The surface this binder covers on elongation factor G (EF-G) from Bacteroidales is made mostly of loops, edged by a few strand residues. Small and polar side chains lie there alongside hydrophobic valine, isoleucine and phenylalanine. Every structure here is computed, and each verdict rests on a prediction of the interface, with no affinity measured.

The target sequence, possibly a single domain of EF-G: MGATHLDVYVDKIKLNNQSGTVCALNCRYKDGVDGEQKRTGATDSFPVGQNKTLDLNSLPELNELYNKGREVYVTAHVDVKAGKDDYADIWAKYKPNSEKGAEFTISGVINFTDVGFNGLID

The starting design, an 86-residue minibinder: SLSPDDREEVLKGVARLVIYLARNQKNANDPRIQAGIAKLEAFVENGGLTSDEAIRLFRETVAVMDDPAERARLQREIDKLDAFLQ

Modelled complex:
């Protein structure tokens, strides 16, 4: 059964890179639990031992859906240089200015990575 | 079927991971760990290893790590990488 959908609101996504890849973080999002999954633009790339936070408040794709009264689910999508992208299977809800984040960690080696959910952050 | 440049970048990425984890081991000051780190750093900077040579260096460095669970996990990940690159 794959994805978990949390009933919590976030306005940022953080990714820690603990993998053997150079990665960039973007937001994977959908309109409702059964919606088509789409991606936003990405952060700059970063290597093992670093992290990046994506501020969702500035993303027009998410705000357009939110302002129409849609329930926007978000998770971490990871662009992996020279390899397969990966993404988490834990989704939170987007709400602008909610001042909470969802934190994730990518681990492993190219094409055999895992994107795990660490929890909520302030 | 990675290009030669992509293959080298993949191997350098894994080298950076092994360096990072080796430095965080309790036995990081072991001369064998330090020798592995130095060779891996040279590879990251200059290239010059075949896939088989890089994989051997990863395995040699990981084998000295003190944490048995992390050692076993990395050995499995390196085995998957080796199979992927064949």
């Amino acid at each position: 059964m794959g994805a978990t959908h949390l009933d919590v609101y976030v306005d940022k996504i953080k990714l820690n890179n603990q993998s053997g890849t150079v990665c960039a973080l973007n937001c994977r999002y959908k309109d409702g639990v059964d919606g088509e999954q789409k991606r936003t633009g990405a952060t700059d790339s970063f290597p093992v031992g670093q992290n990046k936070t994506l501020d969702l408040n500035s993303l027009p794709e998410l705000n357009e859906l939110y302002n129409k009264g849609r329930e926007v689910y978000v998770t971490a999508h990871v662009d992996v240089k020279a390899g397969k992208d990966d993404y988490a299977d834990i989704w939170a809800k987007y709400k602008p200015n909610s001042e909470k984040g969802a934190e994730f960690t990518i681990s492993g080696v190219i094409n055999f990575t895992d994107v795990g959910f660490n929890g909520l952050i302030d | 079927s990675l290009s030669p440049d992509d293959r080298e970048e993949v191997l350098k990425g894994v080298a950076r991971l092994v360096i990072y984890l080796a430095r965080n081991q309790k036995n990081a000051n072991d001369p064998r760990i330090q020798a592995g780190i130095a060779k891996l750093e040279a590879f990251v900077e200059n290239g010059g290893l075949t896939s088989d040579e890089a994989i051997r260096l990863f395995r040699e460095t990981v084998a000295v790590m003190d944490d048995p669970a992390e050692r076993a996990r990395l050995q499995r990940e390196i085995d998957k990488l080796d199979a992927f690159l064949q």

The binder's first helix sets Asp6 by target Ala82, Glu9 in a salt bridge with target Lys81, Val10 on Ile110, Val14 on Val109, and Leu17 across Ser19 and Gly20. Its Tyr20 hydrogen-bonds to target Gln18 and lies against Val48 and Gly49. From the fourth helix, Glu77 meets target Val109, while Lys80 and Phe84 share target Phe112. Swaps are always in the binder, and each mutant is compared with the parent sequence, the best design so far.

The first mutant, Gly13→Asn, brings a large predicted gain. Glycine only grazes target Gly20, whereas asparagine rests against Thr21. Binder Phe84 also reaches target Ile110, though binder Asp6 and Tyr20 lose their contacts with Ala82 and Gln18, respectively. A side chain here probably fills a gap, and replacing flexible glycine may steady the helix. This becomes the parent sequence.

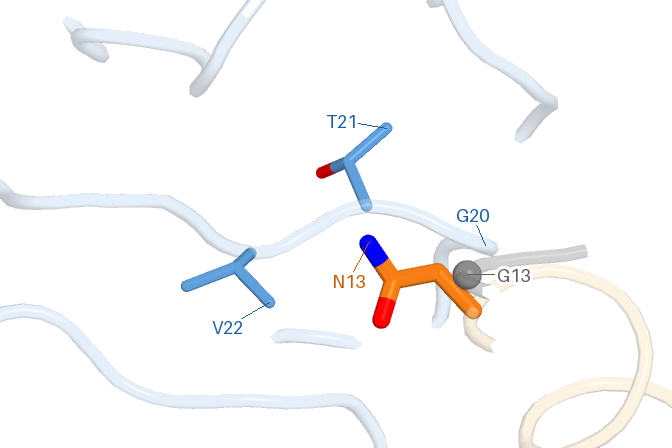
Gly13→Asn, with the old residue gray, the new one orange, and target Gly20, Thr21 and Val22 blue. Each close-up shows one of several predicted models, with close polar atoms joined by dashes; some don't hold up in repeat predictions, and the text doesn't count them.

Asp6→Glu with Lys80→Ala leaves the ranking about level, so the parent sequence stays. Glu6 gives up a faint contact with target Ala82, and Ala80 still touches target Phe112, suggesting that lysine's charge adds little there.

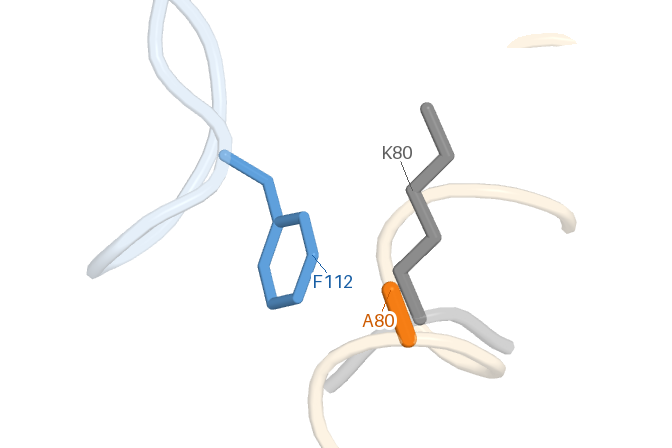
Lys80→Ala beside target Phe112.

Asn13→Ser with Lys80→Asp ranks lower. Both positions keep their target partners, Thr21 and Phe112, and binder Asp6 and Phe84 even gain contacts. A carboxylate against an aromatic face is a plausible cost, but the serine could also be responsible.

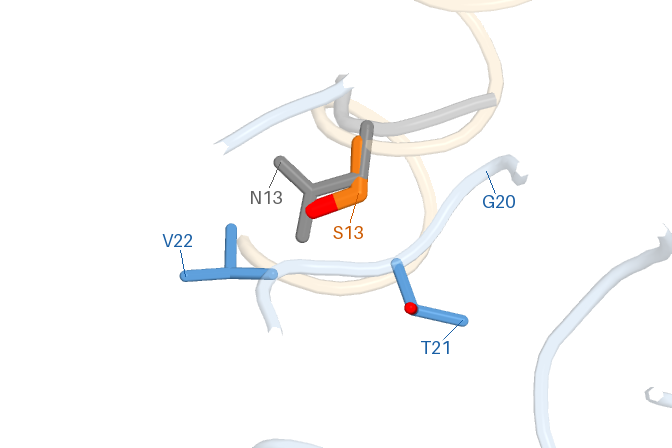
Asn13→Ser near target Gly20, Thr21 and Val22.

With Val10→Leu, the design is far less likely to bind, by the model. Leucine touches target Ile110 as valine does, but binder Phe84 loses its contact with that residue. The longer side chain may crowd a spot that both helices share.

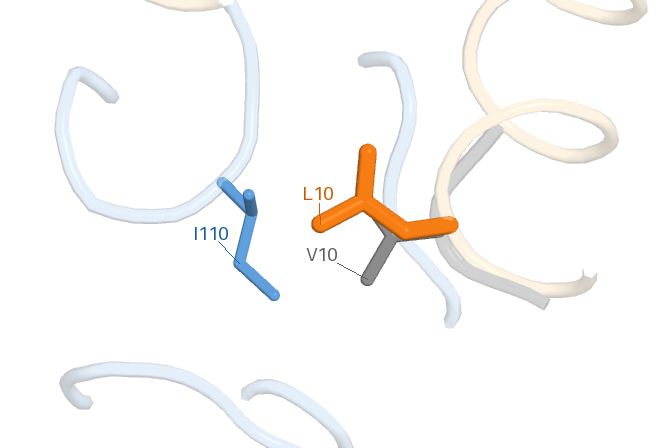
Val10→Leu beside target Ile110.

Asn24→Arg with Lys80→Leu ranks higher, and both swaps enter the parent sequence. Neither residue at position 24 has a lasting target contact, while leucine takes lysine's place against target Phe112. A hydrophobic partner for that ring is the natural explanation, though neither swap is tested alone.

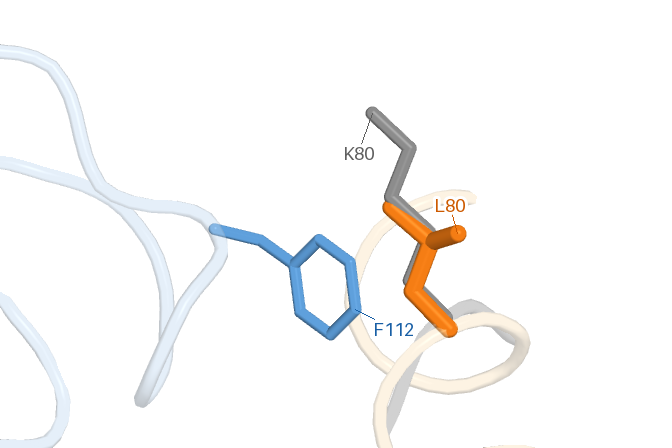
Lys80→Leu beside target Phe112.

Phe84→His makes no real difference to the prediction and is not kept. Histidine stays on target Phe112 but exchanges contact with Ile110 for a hydrogen bond to Asn111, apparently an even trade.

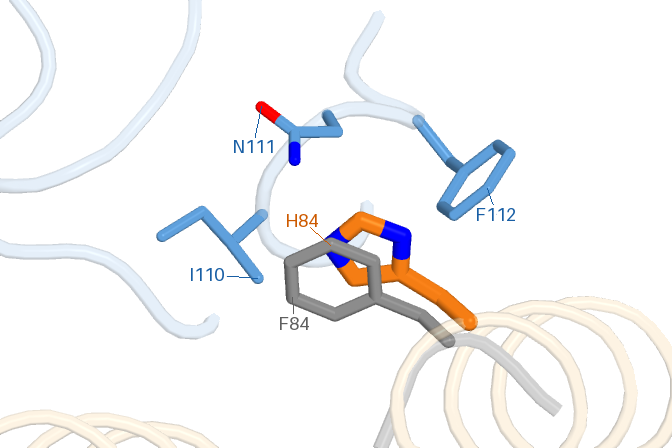
Phe84→His near target Ile110, Asn111 and Phe112.

Leu17→Asn produces a large predicted loss. Asparagine still covers target Ser19 and Gly20 and even adds Val48. Burying an amide without a hydrogen-bond partner is costly, which may outweigh the added contact.

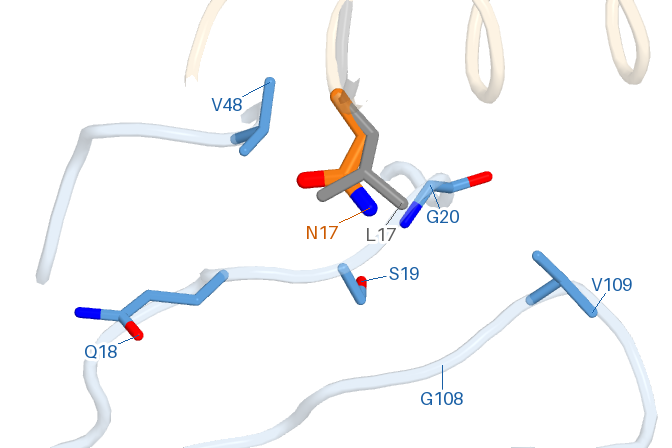
Leu17→Asn amid target Gln18, Ser19, Gly20, Val48, Gly108 and Val109.

Leu17→Ile with Leu81→Phe ranks far lower. Isoleucine retains target Ser19 and Gly20, and phenylalanine presses on target Ile110, where leucine only brushes Val109 and Ile110. Branching close to the backbone at 17 or extra bulk at 81 could be at fault; the contacts do not settle it.

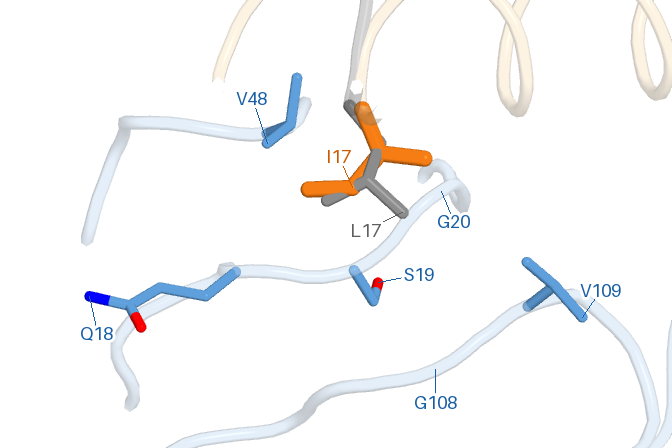
Leu17→Ile amid target Gln18, Ser19, Gly20, Val48, Gly108 and Val109.

After Asn13→Ala, the prediction is essentially unchanged, and asparagine stays. Alanine also reaches target Thr21, and binder Tyr20 regains its hydrogen bond to target Gln18. The earlier gain therefore seems to come from replacing glycine, with no particular need for an amide.

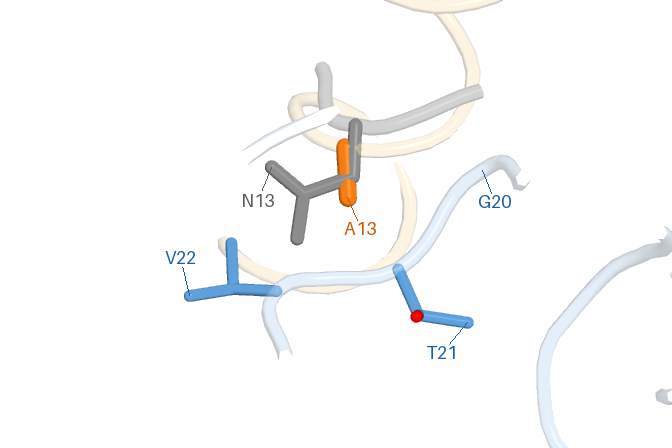
Asn13→Ala near target Gly20, Thr21 and Val22.

Arg73→Tyr with Leu80→Val is a predicted loss. Tyrosine settles against target Ser107 and Gly108, which arginine only skims, and hydrogen-bonds to the Gly108 backbone. Valine keeps target Phe112 and adds Val109, but binder Glu77 loses Val109. The new contacts may come at the expense of the fourth helix's existing fit.

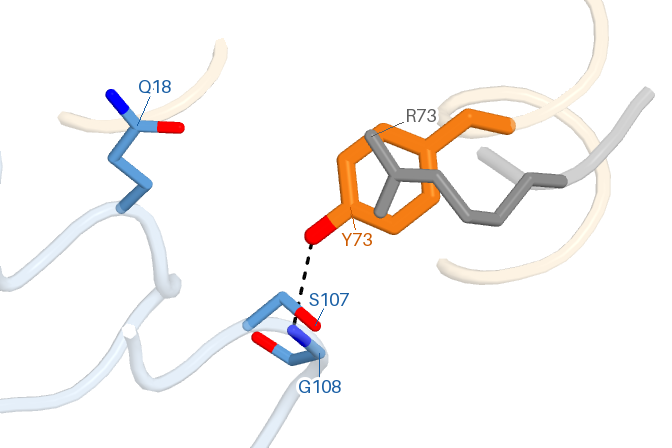
Arg73→Tyr near target Gln18, Ser107 and Gly108.

Leu17→Ala with Tyr20→Phe is less likely to bind, according to the model. Phenylalanine keeps target Val48 and Gly49 and adds Gln18, but alanine hardly reaches Ser19 and Gly20, and binder Asn13 leaves target Thr21. A hollow at position 17 is a likely cause, although the missing tyrosine hydroxyl could contribute.

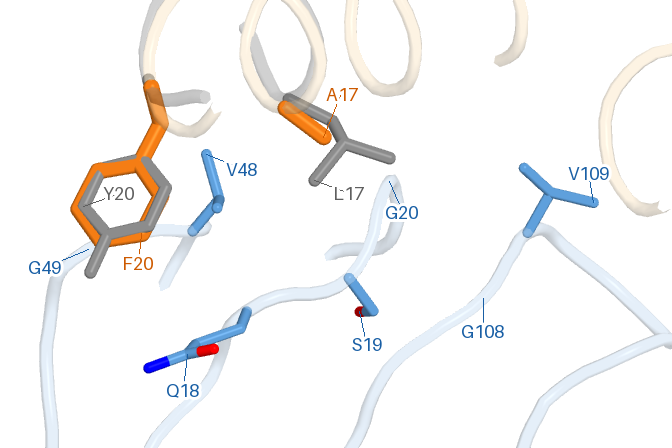
Leu17→Ala and Tyr20→Phe amid target Gln18, Ser19, Gly20, Val48, Gly49, Gly108 and Val109.

Leu17→Met yields a predicted gain and joins the parent sequence. Methionine covers target Ser19 and Gly20 as leucine does, and binder Asn13 loses target Thr21, so contacts alone do not explain the result. A flexible, unbranched, nonpolar chain may follow this loop more closely.

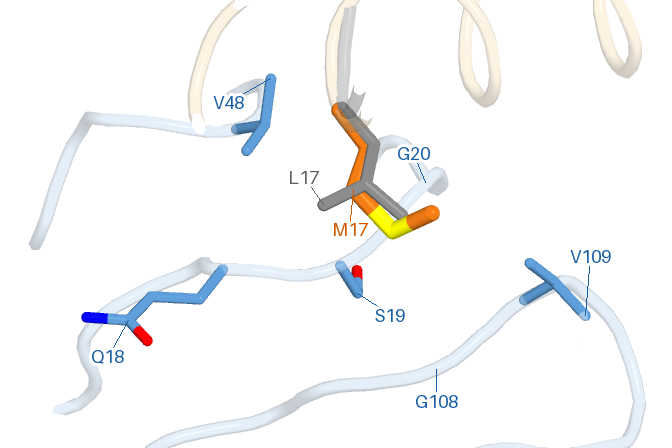
Leu17→Met amid target Gln18, Ser19, Gly20, Val48, Gly108 and Val109.

Val10→Pro with Arg73→Tyr falls far down the ranking. Tyr73 again hydrogen-bonds to the backbone of target Gly108, and binder Glu77 to that of Val109. Proline still touches target Ile110, but binder Phe84 loses it, as happens with Leu10. Proline may distort the first helix, though the tyrosine could share the blame.

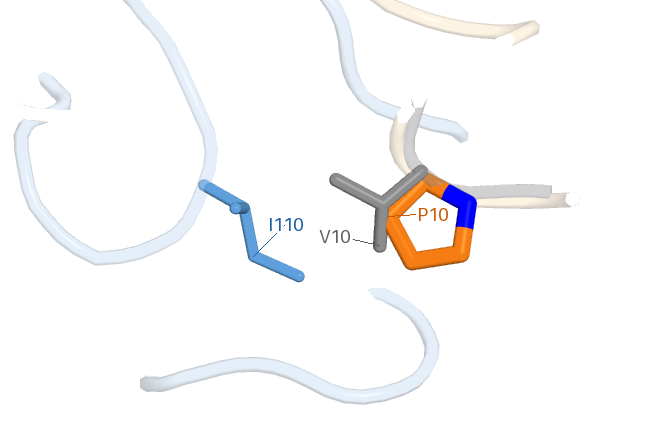
Val10→Pro beside target Ile110.

For Met17→Thr with Leu80→Met, the predicted loss is large. The model cannot place this binder reliably, so nothing can be said about what replaces the old contacts with target Ser19, Gly20 and Phe112. A short, polar threonine failing would fit the other results at 17, but its effect is not isolated.

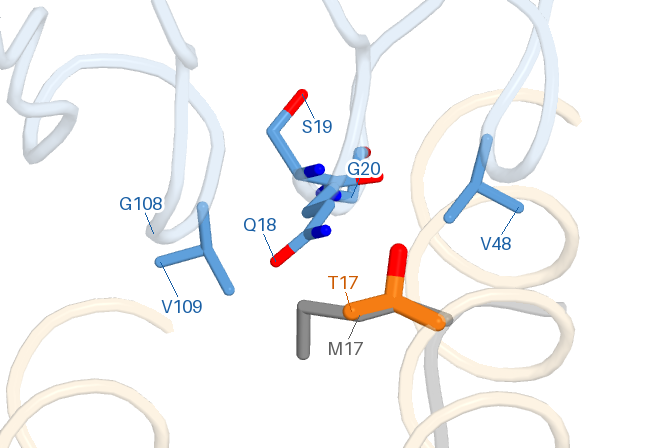
Met17→Thr amid target Gln18, Ser19, Gly20, Val48, Gly108 and Val109.

Tyr20→Thr with Leu80→Ile is much less likely to bind, by the model. Tyrosine spans target Gln18, Val48 and Gly49, whereas threonine reaches only Val48. Isoleucine keeps target Phe112, but binder Val14 and Glu77 both come off the side of target Val109, with Glu77 hydrogen-bonding to the Gly108 backbone instead. Losing the broad ring probably matters, perhaps compounded by isoleucine's shape.

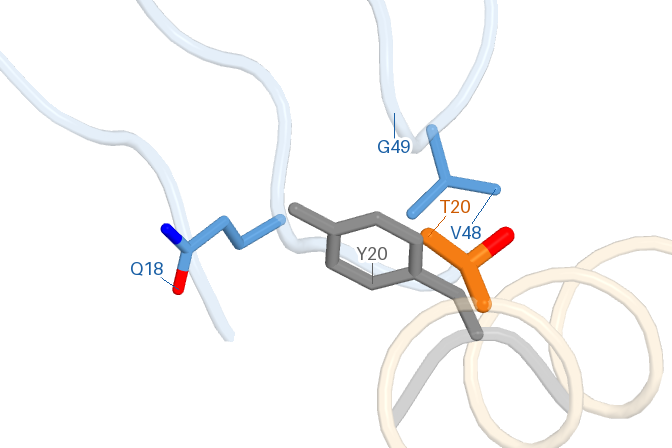
Tyr20→Thr near target Gln18, Val48 and Gly49.

Phe84→Tyr ranks about even with the parent sequence, which is retained. The ring keeps target Ile110 and Phe112 and adds a hydrogen bond to Asn111. As with histidine, that bond brings no evident benefit, perhaps because water serves Asn111 equally well.

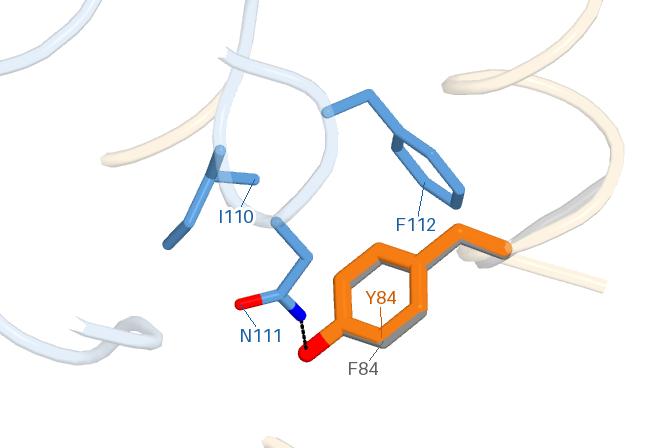
Phe84→Tyr near target Ile110, Asn111 and Phe112.

Leu81→Ala lowers the ranking. Alanine sits against target Val109, which leucine only grazes, but binder Val14 loses Val109 and binder Phe84 loses target Phe112. Leucine may act mainly as a brace, holding its neighbors in position.

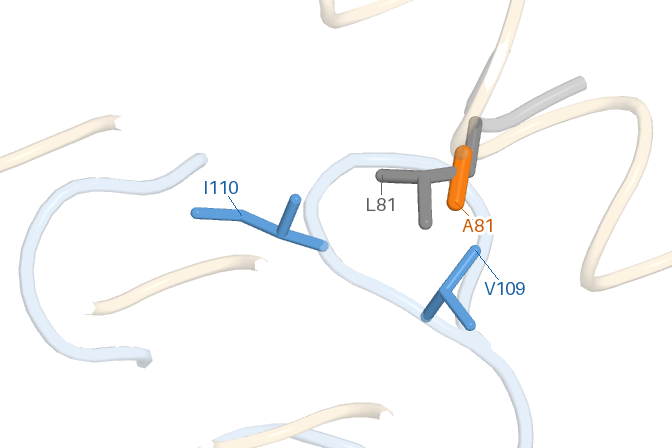
Leu81→Ala near target Val109 and Ile110.

Gln75→Arg leaves the prediction about where it is and is not adopted. Neither side chain makes lasting contact with the target, which fits the neutral result.

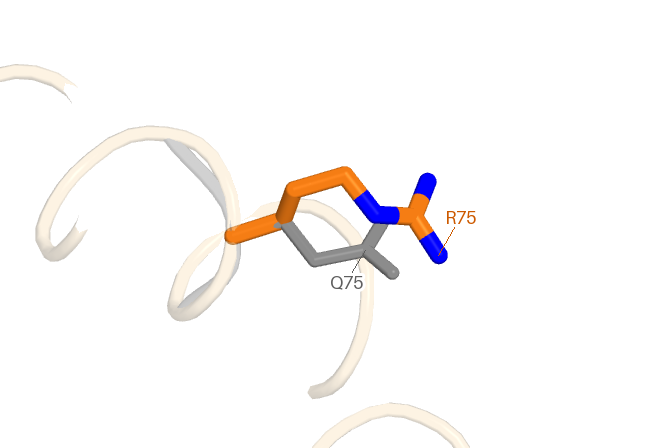
Gln75→Arg, with no target residue close enough to be drawn.

The best design carries Gly13→Asn, Leu17→Met, Asn24→Arg and Lys80→Leu. It ranks far above the start, and its interface is predicted with confidence.

Its sequence: SLSPDDREEVLKNVARMVIYLARRQKNANDPRIQAGIAKLEAFVENGGLTSDEAIRLFRETVAVMDDPAERARLQREIDLLDAFLQ

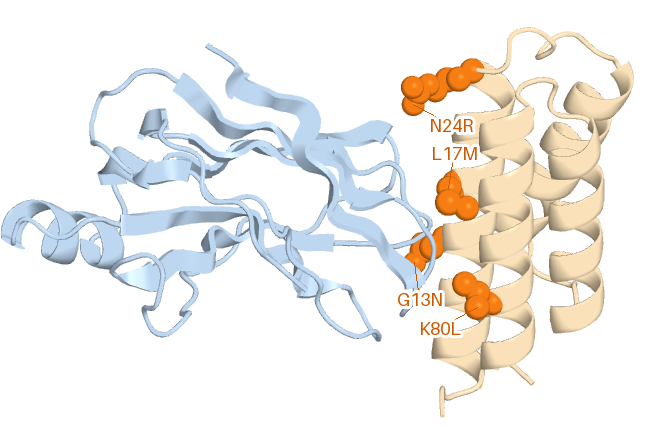
The final complex, with the target pale blue, the binder pale orange, and side chains that differ from the start as orange spheres.

The predictions favor a close, largely nonpolar fit from the binder's first and fourth helices. On the first, they favor compact Val10 against target Ile110, Val14 against Val109, and a modest side chain such as asparagine or alanine at 13. Methionine does best over target Ser19 and Gly20, and binder position 20 appears to need a broad ring across Gln18, Val48 and Gly49. On the fourth helix, Glu77 lies along target Gly108 and Val109, Leu80 and an aromatic residue at 84 meet Phe112, and Leu81 seems to support the arrangement.

The model disfavors glycine at 13, leucine at 10, asparagine at 17 and alanine at 81. Paired swaps cast less certain doubt on proline at 10, short or beta-branched residues at 17 and 20, tyrosine at 73, aspartate or beta-branching at 80, and phenylalanine at 81. Added hydrogen bonds bring no predicted gain in these mutants, so the shape of the nonpolar contacts looks like the better guide.